# Reshaping an antibody against a winged helix-turn-helix regulator

A tyrosine at the end of a helix, just ahead of a glycine-proline turn, is the most distinctive residue of this site. The target is a winged helix-turn-helix transcriptional regulator from Sulfolobaceae, and the binder was an antibody Fv. All structures and outcomes here came from a structure prediction model, not from measurement, and real binding may differ.

Target sequence: MSSNSFDELPCSAKLVYKILEFYGPMTFSQLRNQTKLPTSTLRQALRVLKENGMINAGICLEDIRSRIYSLTECIELAKDV

Starting design: VH: QVQLVQSGAELKKPGSSVKVSCKASGYTFTKYHINWVKQAPGQGLEWIGRISPKDGEAHYNQDFKDKATLTVDKSTNTAYMELSSLRSEDTAVYYCARELALIFLDWGQGTLVTVSS VL: DIQMTQSPSTLSASVGDRVTITCKASENIYNELSWYQQKPGKAPKLLIYGASTLYTGVPSRFSGSGSGTDFTLTISSLQPDDFATYYCGQGFYLPPTFGQGTKVEVK

Predicted starting complex, target first:
């Protein structure tokens, strides 16, 4: 795994990632409140994170119809090898 | 089927402590927070705090940060709340709840803690 | 902290009645409002989240509306199983906070 994939994210995406890491799953309005990002900037940050496989709304989130954003949890093989 | 099963009622003396358990089943434990909520007799609901089972990180209501300590055991899918320095105003039913984005999806049956001399 | 104010505190109703409960937040919480039902000696049970979305397994006679600061829970035709205390709860700010409850009791 590249050691710099997080470090190459835009600053806004890094912020969103860290907010999700600290607070756990959040709605768009909760993220906007915590990050203080403008709506368009937050949407772009989420798009970047989704494109990099760093967030999703997994199957467990289907019992909640609102879009809730969470970090992708699945890869222990990504730790330092 | 999602279940949160709490430990039984406790009768405690002032100054002591109590540890309430909440065993989760029927879902992936690490994907949701566990929250704790106080309901004093005849009163409404008051949030105590929450814990992420993924990393053990807890967030507390300021009113409870010197009263409650939240922990989890991922190996048993169990969350714990410890209340210290018990006083009569700590007498209440305490609930655990499975939470996503501050929505309390499923609740344990409650644990009555009674503090009396 | 966000103060949640419910009205009325107590409501007497008969089976078949249309019941309306209101909840007001002290600040804008967008749609981050949930409704819970609690019967004596039982845990609260989620009815509605996101102001208006029914949780799985909740009867369609329950509905929610509102956004911003003013929210409403409606039971279109009250059933015997619906006599309970209802709480609104906001999930926009930490700490999450609840209304003081509305007891719906038999008339």
């Amino acid at each position: 795994m590249s050691s710099n994939s997080f470090d190459e994210l835009p600053c806004s995406a890094k912020l969103v990632y860290k907010i999700l890491e600290f607070y756990g799953p959040m709605t768009f309005s909760q993220l906007r409140n915590q990050t203080k990002l403008p709506t368009s900037t937050l949407r772009q940050a989420l798009r970047v994170l989704k494109e990099n496989g760093m967030i999703n709304a997994g199957i467990c989130l289907e019992d909640i119809r609102s879009r809730i954003y969470s970090l992708t949890e699945c890869i222990e093989l990504a730790k330092d090898v | 089927q999602v279940q949160l099963v709490q430990s039984g009622a406790e009768l405690k003396k002032p100054g002591s402590s109590v540890k309430v358990s909440c065993k989760a089943s029927g879902y992936t434990f690490t994907k949701y927070h566990i929250n704790w909520v106080k309901q004093a007799p005849g009163q409404g609901l008051e949030w105590i705090g929450r814990i992420s089972p993924k990393d053990g990180e807890a967030h507390y209501n300021q009113d409870f940060k010197d009263k409650a300590t939240l922990t989890v055991d991922k190996s048993t899918n169990t969350a714990y709340m410890e209340l210290s320095s018990l006083r009569s105003e700590d007498t209440a039913v305490y609930y655990c709840a499975r939470e996503l984005a501050l929505i309390f999806l499923d609740w344990g049956q409650g644990t009555l803690v009674t503090v009396s001399s | 902290d966000i103060q949640m104010t419910q009205s009325p505190s107590t409501l007497s109703a008969s089976v078949g009645d249309r019941v309306t409960i209101t909840c007001k937040a002290s600040e804008n919480i967008y749609n981050e409002l949930s409704w819970y039902q609690q019967k004596p000696g039982k845990a609260p049970k989620l009815l509605i989240y996101g102001a208006s979305t029914l949780y799985t397994g909740v009867p369609s006679r329950f509905s929610g509306s509102g956004s911003g600061t003013d929210f409403t829970l409606t039971i279109s035709s009250l059933q015997p199983d619906d006599f309970a205390t209802y709480y609104c709860g906001q999930g926009f700010y930490l700490p999450p906070t609840f209304g003081q409850g509305t007891k719906v009791e038999v008339k």

Numbering is sequential along each chain. Antibody residues are labelled heavy or light, and all others belong to the target.

At the start, the tyrosine, Tyr23, lay against heavy His59 and light Leu94, with its backbone hydrogen-bonded to heavy Arg50. CDR-H3 covered a hydrophobic patch that included Pro25, Leu61, Ile64 and Ile68. CDR-L1 and CDR-L3 faced a polar helix carrying Ser29, Gln30, Arg32 and Asn33. Each round altered the best design so far, called the working design, and was judged against it.

## The heavy loops around Tyr23 and Pro25

Round 1 made heavy E99D, in CDR-H3, and computed binding went down. Heavy Glu99 had no steady contact with the target, yet with aspartate the model could not place the antibody confidently. Contacts did not explain this, though the longer side chain may have supported the loop's shape. The change was dropped.

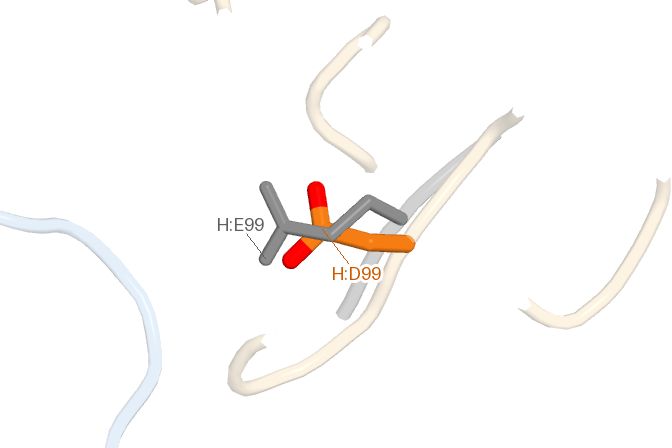
Heavy E99D, with no target residue near enough to draw; close-ups show old side chains in gray, new ones in orange and target residues in blue. Only one of the repeated predictions is pictured each time, with dashes for its possible hydrogen bonds; a bond that most other predictions lack is treated as absent in the text.

In round 2, the predicted effect of heavy S52Y was positive. The small CDR-H2 serine had made no lasting contact, whereas the tyrosine rested on Gly24 and Pro25. Glycine leaves the backbone exposed and proline offers a nonpolar ring, so this turn probably suited an aromatic partner. Heavy Tyr52 joined the working design.

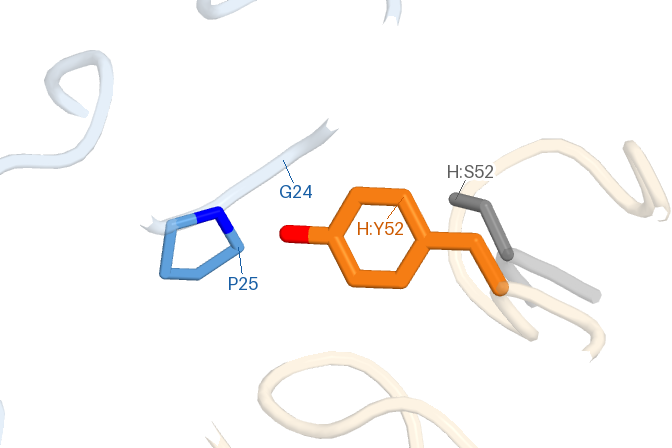
Heavy S52Y with target Gly24 and Pro25.

Heavy L100R, in round 3, was predicted to be severely damaging. The CDR-H3 leucine had nestled against Pro25, Leu61, Ile64 and Ile68, and with arginine no reliable binding pose emerged. Burying a charge among these nonpolar side chains would likely be costly. The leucine stayed.

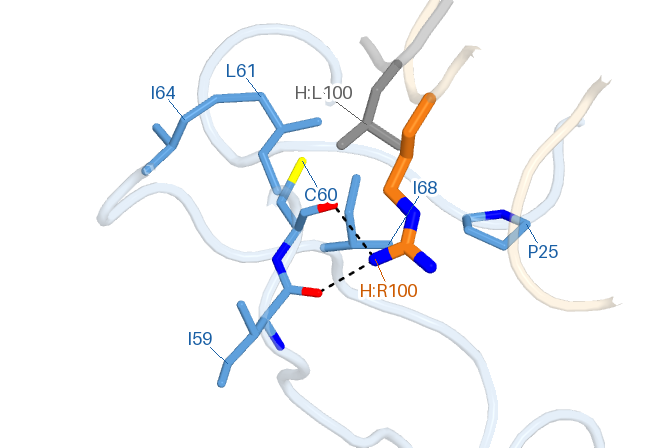
Heavy L100R with target Pro25, Ile59, Cys60, Leu61, Ile64 and Ile68.

Round 4 tested heavy R50D, and computed binding fell sharply. The CDR-H2 arginine had hydrogen-bonded to the backbone of Tyr23, while the aspartate variant's placement was uncertain. Arginine can reach a backbone carbonyl and donate to it, which a short carboxylate cannot, and this plausibly contributed. The change was discarded.

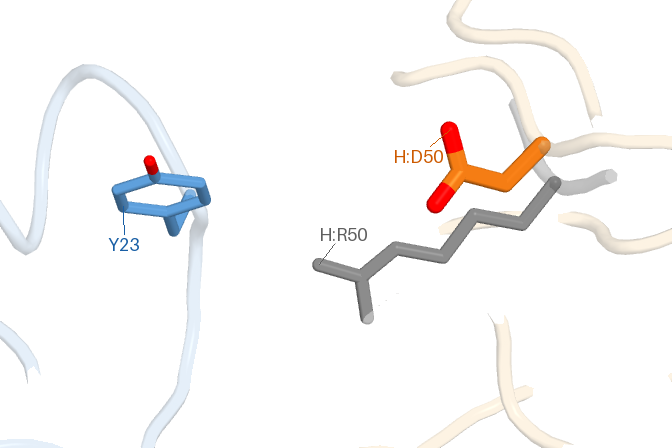
Heavy R50D with target Tyr23.

## The flanks of the site

Round 5 paired heavy H33Q + light Y49D, which was expected to reduce affinity. In CDR-H1, the histidine had only grazed Tyr23, Gly24 and Pro25, and the glutamine hydrogen-bonded to the Tyr23 backbone. In the light framework, the tyrosine had covered Ile64 and bonded to the Arg65 backbone, whereas the aspartate formed a salt bridge with Arg65.

Meanwhile, heavy Leu100 and heavy Ile103 lost Ile64, and heavy Arg98 lost its salt bridge with Asp63. The new polar contacts apparently did not repay these losses. Neither change could be blamed alone, and neither was kept.

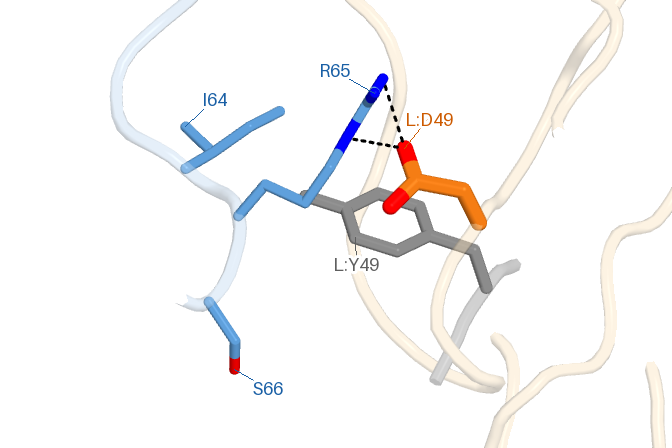
Light Y49D with target Ile64, Arg65 and Ser66.

Light Y93Q, in round 6, was predicted to be advantageous. The CDR-L3 tyrosine had just brushed Asn33, but the glutamine formed a hydrogen bond with it. Amides can both donate and accept hydrogen bonds, which may have made the two a good match. Although light Phe92 lost its packing on Gln30, the change was carried forward.

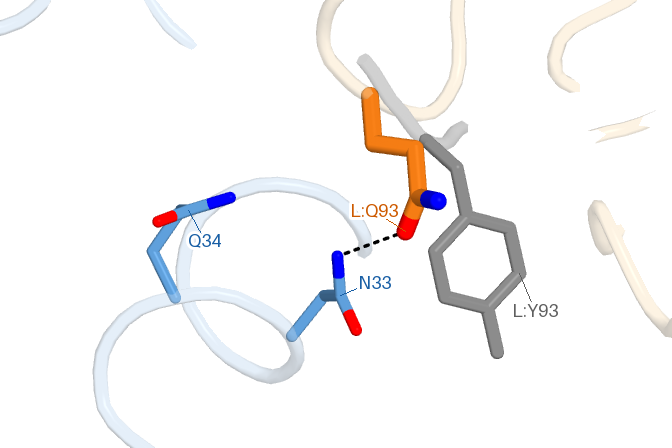
Light Y93Q with target Asn33 and Gln34.

## The hydrophobic patch and the polar helix

With heavy L100F in round 7, computed binding went down. The phenylalanine retained the leucine's contacts with Pro25, Leu61 and Ile68 but exchanged Ile64 for Cys60. Heavy Leu105 picked up Leu61, while heavy Tyr52 slipped off Pro25 and heavy Lys54 stopped packing on Glu73. The rigid ring may have displaced its neighbours, suggesting that shape mattered here along with hydrophobicity. Leucine was retained.

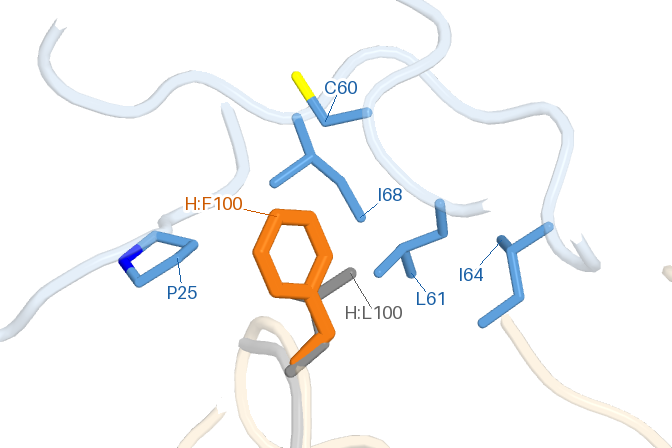
Heavy L100F with target Pro25, Cys60, Leu61, Ile64 and Ile68.

Round 8 combined heavy L100N + light F92V, and the predicted effect was negative. The asparagine hydrogen-bonded to Asp63 and still touched Ile64, but gave up Pro25, Leu61 and Ile68. In CDR-L3, the valine kept the phenylalanine's contact with Asn33 without reaching Ser29.

Heavy Tyr32 and heavy Leu105 gained packing on Asp63, as did light Tyr30 on Asn33. However, heavy Ala101 left Ile68, and light Glu32 lost its hydrogen bond to Ser29. Poorer coverage of the hydrophobic patch was a plausible cause, though the two changes were not separated. Both were dropped.

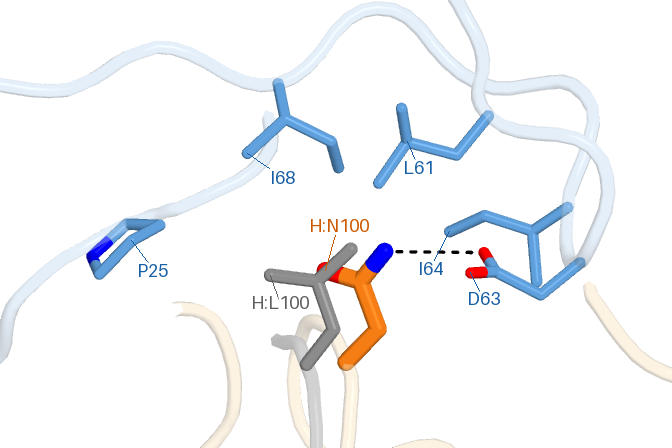
Heavy L100N with target Pro25, Leu61, Asp63, Ile64 and Ile68.

Light Y30K, in round 9, was predicted to be tolerated, with no clear gain or loss. The CDR-L1 tyrosine had by then been lying against Ser29 and Arg32. Lysine kept only Ser29, and light Glu32 gained packing on Gln30. The aromatic ring thus seemed dispensable, and the flexible lysine may have avoided the like charge of Arg32. The working design stayed as it was.

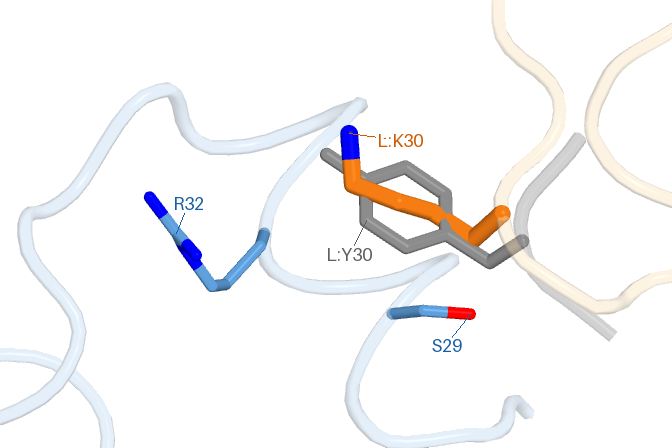
Light Y30K with target Ser29 and Arg32.

## The base of CDR-H3

Round 10 introduced heavy L105P, which was expected to reduce affinity. The leucine had leaned on Ile64, whereas the proline touched Leu61, and heavy Tyr52 lost Pro25. Proline restricts the backbone, so it may have reshaped CDR-H3 and shifted the neighbouring loop. It was not adopted.

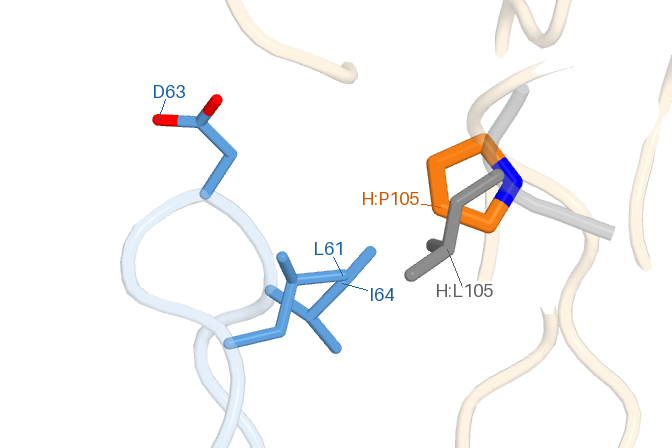
Heavy L105P with target Leu61, Asp63 and Ile64.

Computed binding stayed about level with heavy R98K in round 11. Lysine preserved the arginine's salt bridge with Asp63, suggesting that either positive side chain could serve. Heavy Leu105 gained packing on Asp63, but heavy Asp106 came close to that like charge, and heavy Lys54 no longer packed on Glu73. With no clear benefit, arginine remained.

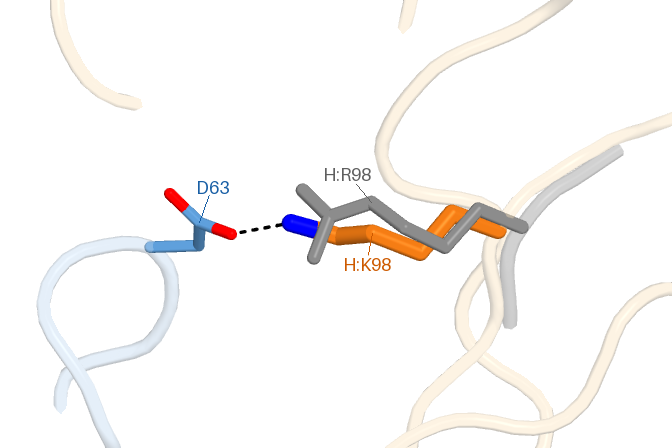
Heavy R98K with target Asp63.

## From Tyr23 to Gln30

The predicted effect of light L94K, in round 12, was negative. Like the CDR-L3 leucine, the lysine packed on Tyr23, but heavy His59 lost its packing on that residue and heavy Tyr52 lost Pro25. A branched, nonpolar side chain perhaps held this cluster together better than a flexible, charged one. The change was set aside.

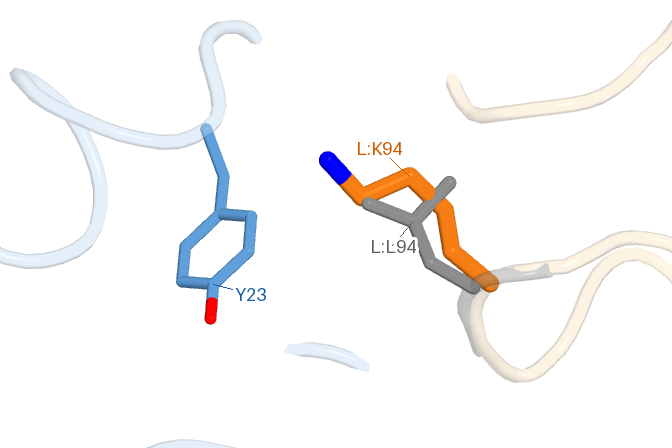
Light L94K with target Tyr23.

Heavy A101S, in round 13, was predicted to be damaging. The CDR-H3 alanine had tucked against Met26 and Ile68, with its backbone hydrogen-bonded to Gln30. Serine kept that bond and added one to the Pro25 backbone, but gave up the nonpolar packing. Heavy Tyr52 also lost Pro25, and heavy Lys54 lost both its packing and its salt bridge with Glu73. Even a hydroxyl seemed hard to accommodate, so alanine stayed.

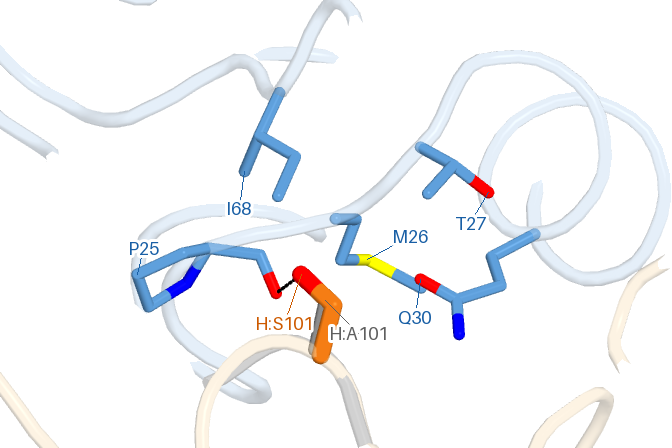
Heavy A101S with target Pro25, Met26, Thr27, Gln30 and Ile68.

Round 14 tried heavy A101H, and computed binding went down steeply. Where alanine had fitted against Met26 and Ile68, histidine left the model without a dependable pose. Together with the serine result, this suggested a tight space unsuited to larger, more polar side chains. Alanine was again retained.

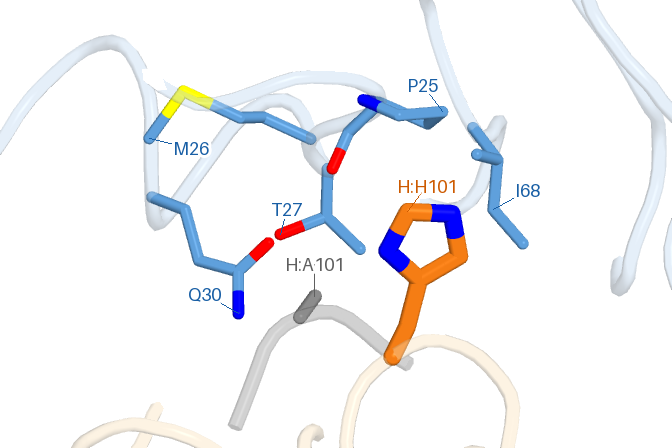
Heavy A101H with target Pro25, Met26, Thr27, Gln30 and Ile68.

## The light chain along Ser29, Arg32 and Asn33

Round 15 made light Y30D + light F92L, a pair expected to enhance affinity. The tyrosine had simply packed on Ser29 and Arg32. The aspartate stayed against Ser29, hydrogen-bonded to it and formed a salt bridge with Arg32. The leucine preserved the phenylalanine's contacts with Ser29 and Asn33. Nearby, light Glu32 traded its Ser29 hydrogen bond for packing, and heavy Ala101 lost Ile68.

Charge pairing with Arg32 was an attractive explanation, consistent with lysine having brought no gain at that position, but neither change was tested alone. Both entered the working design.

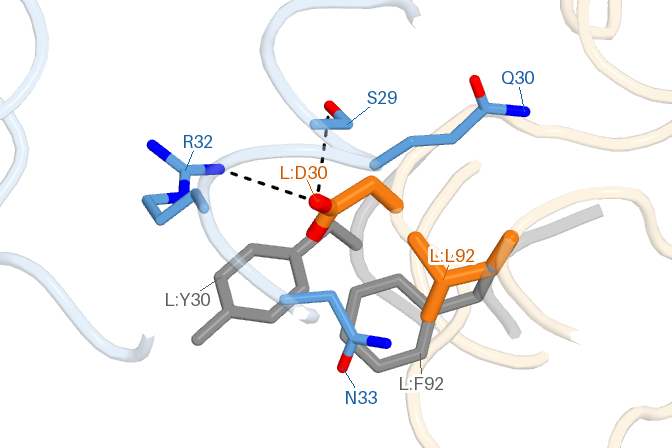
Light Y30D + light F92L with target Ser29, Gln30, Arg32 and Asn33.

In round 16, light Y49L + light L92K had a strongly negative predicted effect. The framework tyrosine no longer had a steady target contact, and its leucine replacement packed on Ile64. At light position 92, lysine kept Asn33 but lost Ser29, as valine had earlier. Heavy Leu105 gained Leu61, and light Thr56 hydrogen-bonded to Asp63. These contacts did not readily explain so large a fall, nor show which change caused it. Both were discarded.

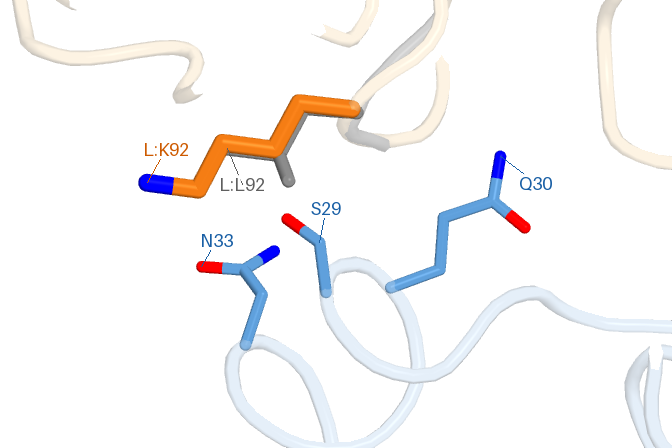
Light L92K with target Ser29, Gln30 and Asn33.

## What this target wants from a binder

The best design overall came from round 15 and carried heavy S52Y + light Y30D + light F92L + light Y93Q. It was predicted to bind far better than the starting design, with a confidently modelled interface.

Final design: VH: QVQLVQSGAELKKPGSSVKVSCKASGYTFTKYHINWVKQAPGQGLEWIGRIYPKDGEAHYNQDFKDKATLTVDKSTNTAYMELSSLRSEDTAVYYCARELALIFLDWGQGTLVTVSS VL: DIQMTQSPSTLSASVGDRVTITCKASENIDNELSWYQQKPGKAPKLLIYGASTLYTGVPSRFSGSGSGTDFTLTISSLQPDDFATYYCGQGLQLPPTFGQGTKVEVK

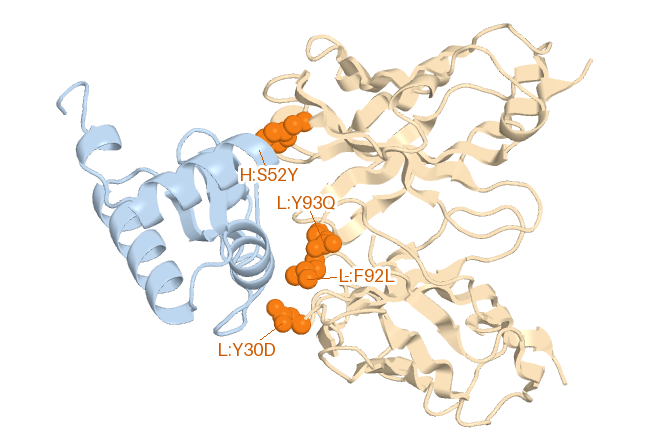
The whole final complex, with the target in pale blue, the binder in pale orange and side chains that differ from the start as orange spheres.

Around Tyr23 and the adjoining turn, the predictions favored a long hydrogen-bond donor at heavy Arg50, nonpolar packing from light Leu94, and an aromatic ring on Pro25 from heavy Tyr52. Heavy His59 completed this cluster against Phe22 and Tyr23. In CDR-H3, they favored a branched aliphatic side chain at heavy Leu100, covering Pro25 and Ile68, and a small nonpolar one at heavy Ala101, whose backbone bonded to Gln30.

Along the polar helix, the favored arrangement had an amide at light Gln93 for Asn33, and an acid at light Asp30 for Ser29 and Arg32, together with light Leu92 spanning Ser29 and Asn33. Light Glu32 and the backbone of light Gly91 supplied hydrogen bonds to Thr27 and Gln30, respectively.

The predictions disfavored charge or an aromatic ring at heavy 100, added bulk or polarity at heavy 101, aspartate at heavy 50 or 99, proline at heavy 105, and lysine at light 94. More generally, they favored new polar contacts that left the nonpolar core largely intact over those gained at its expense.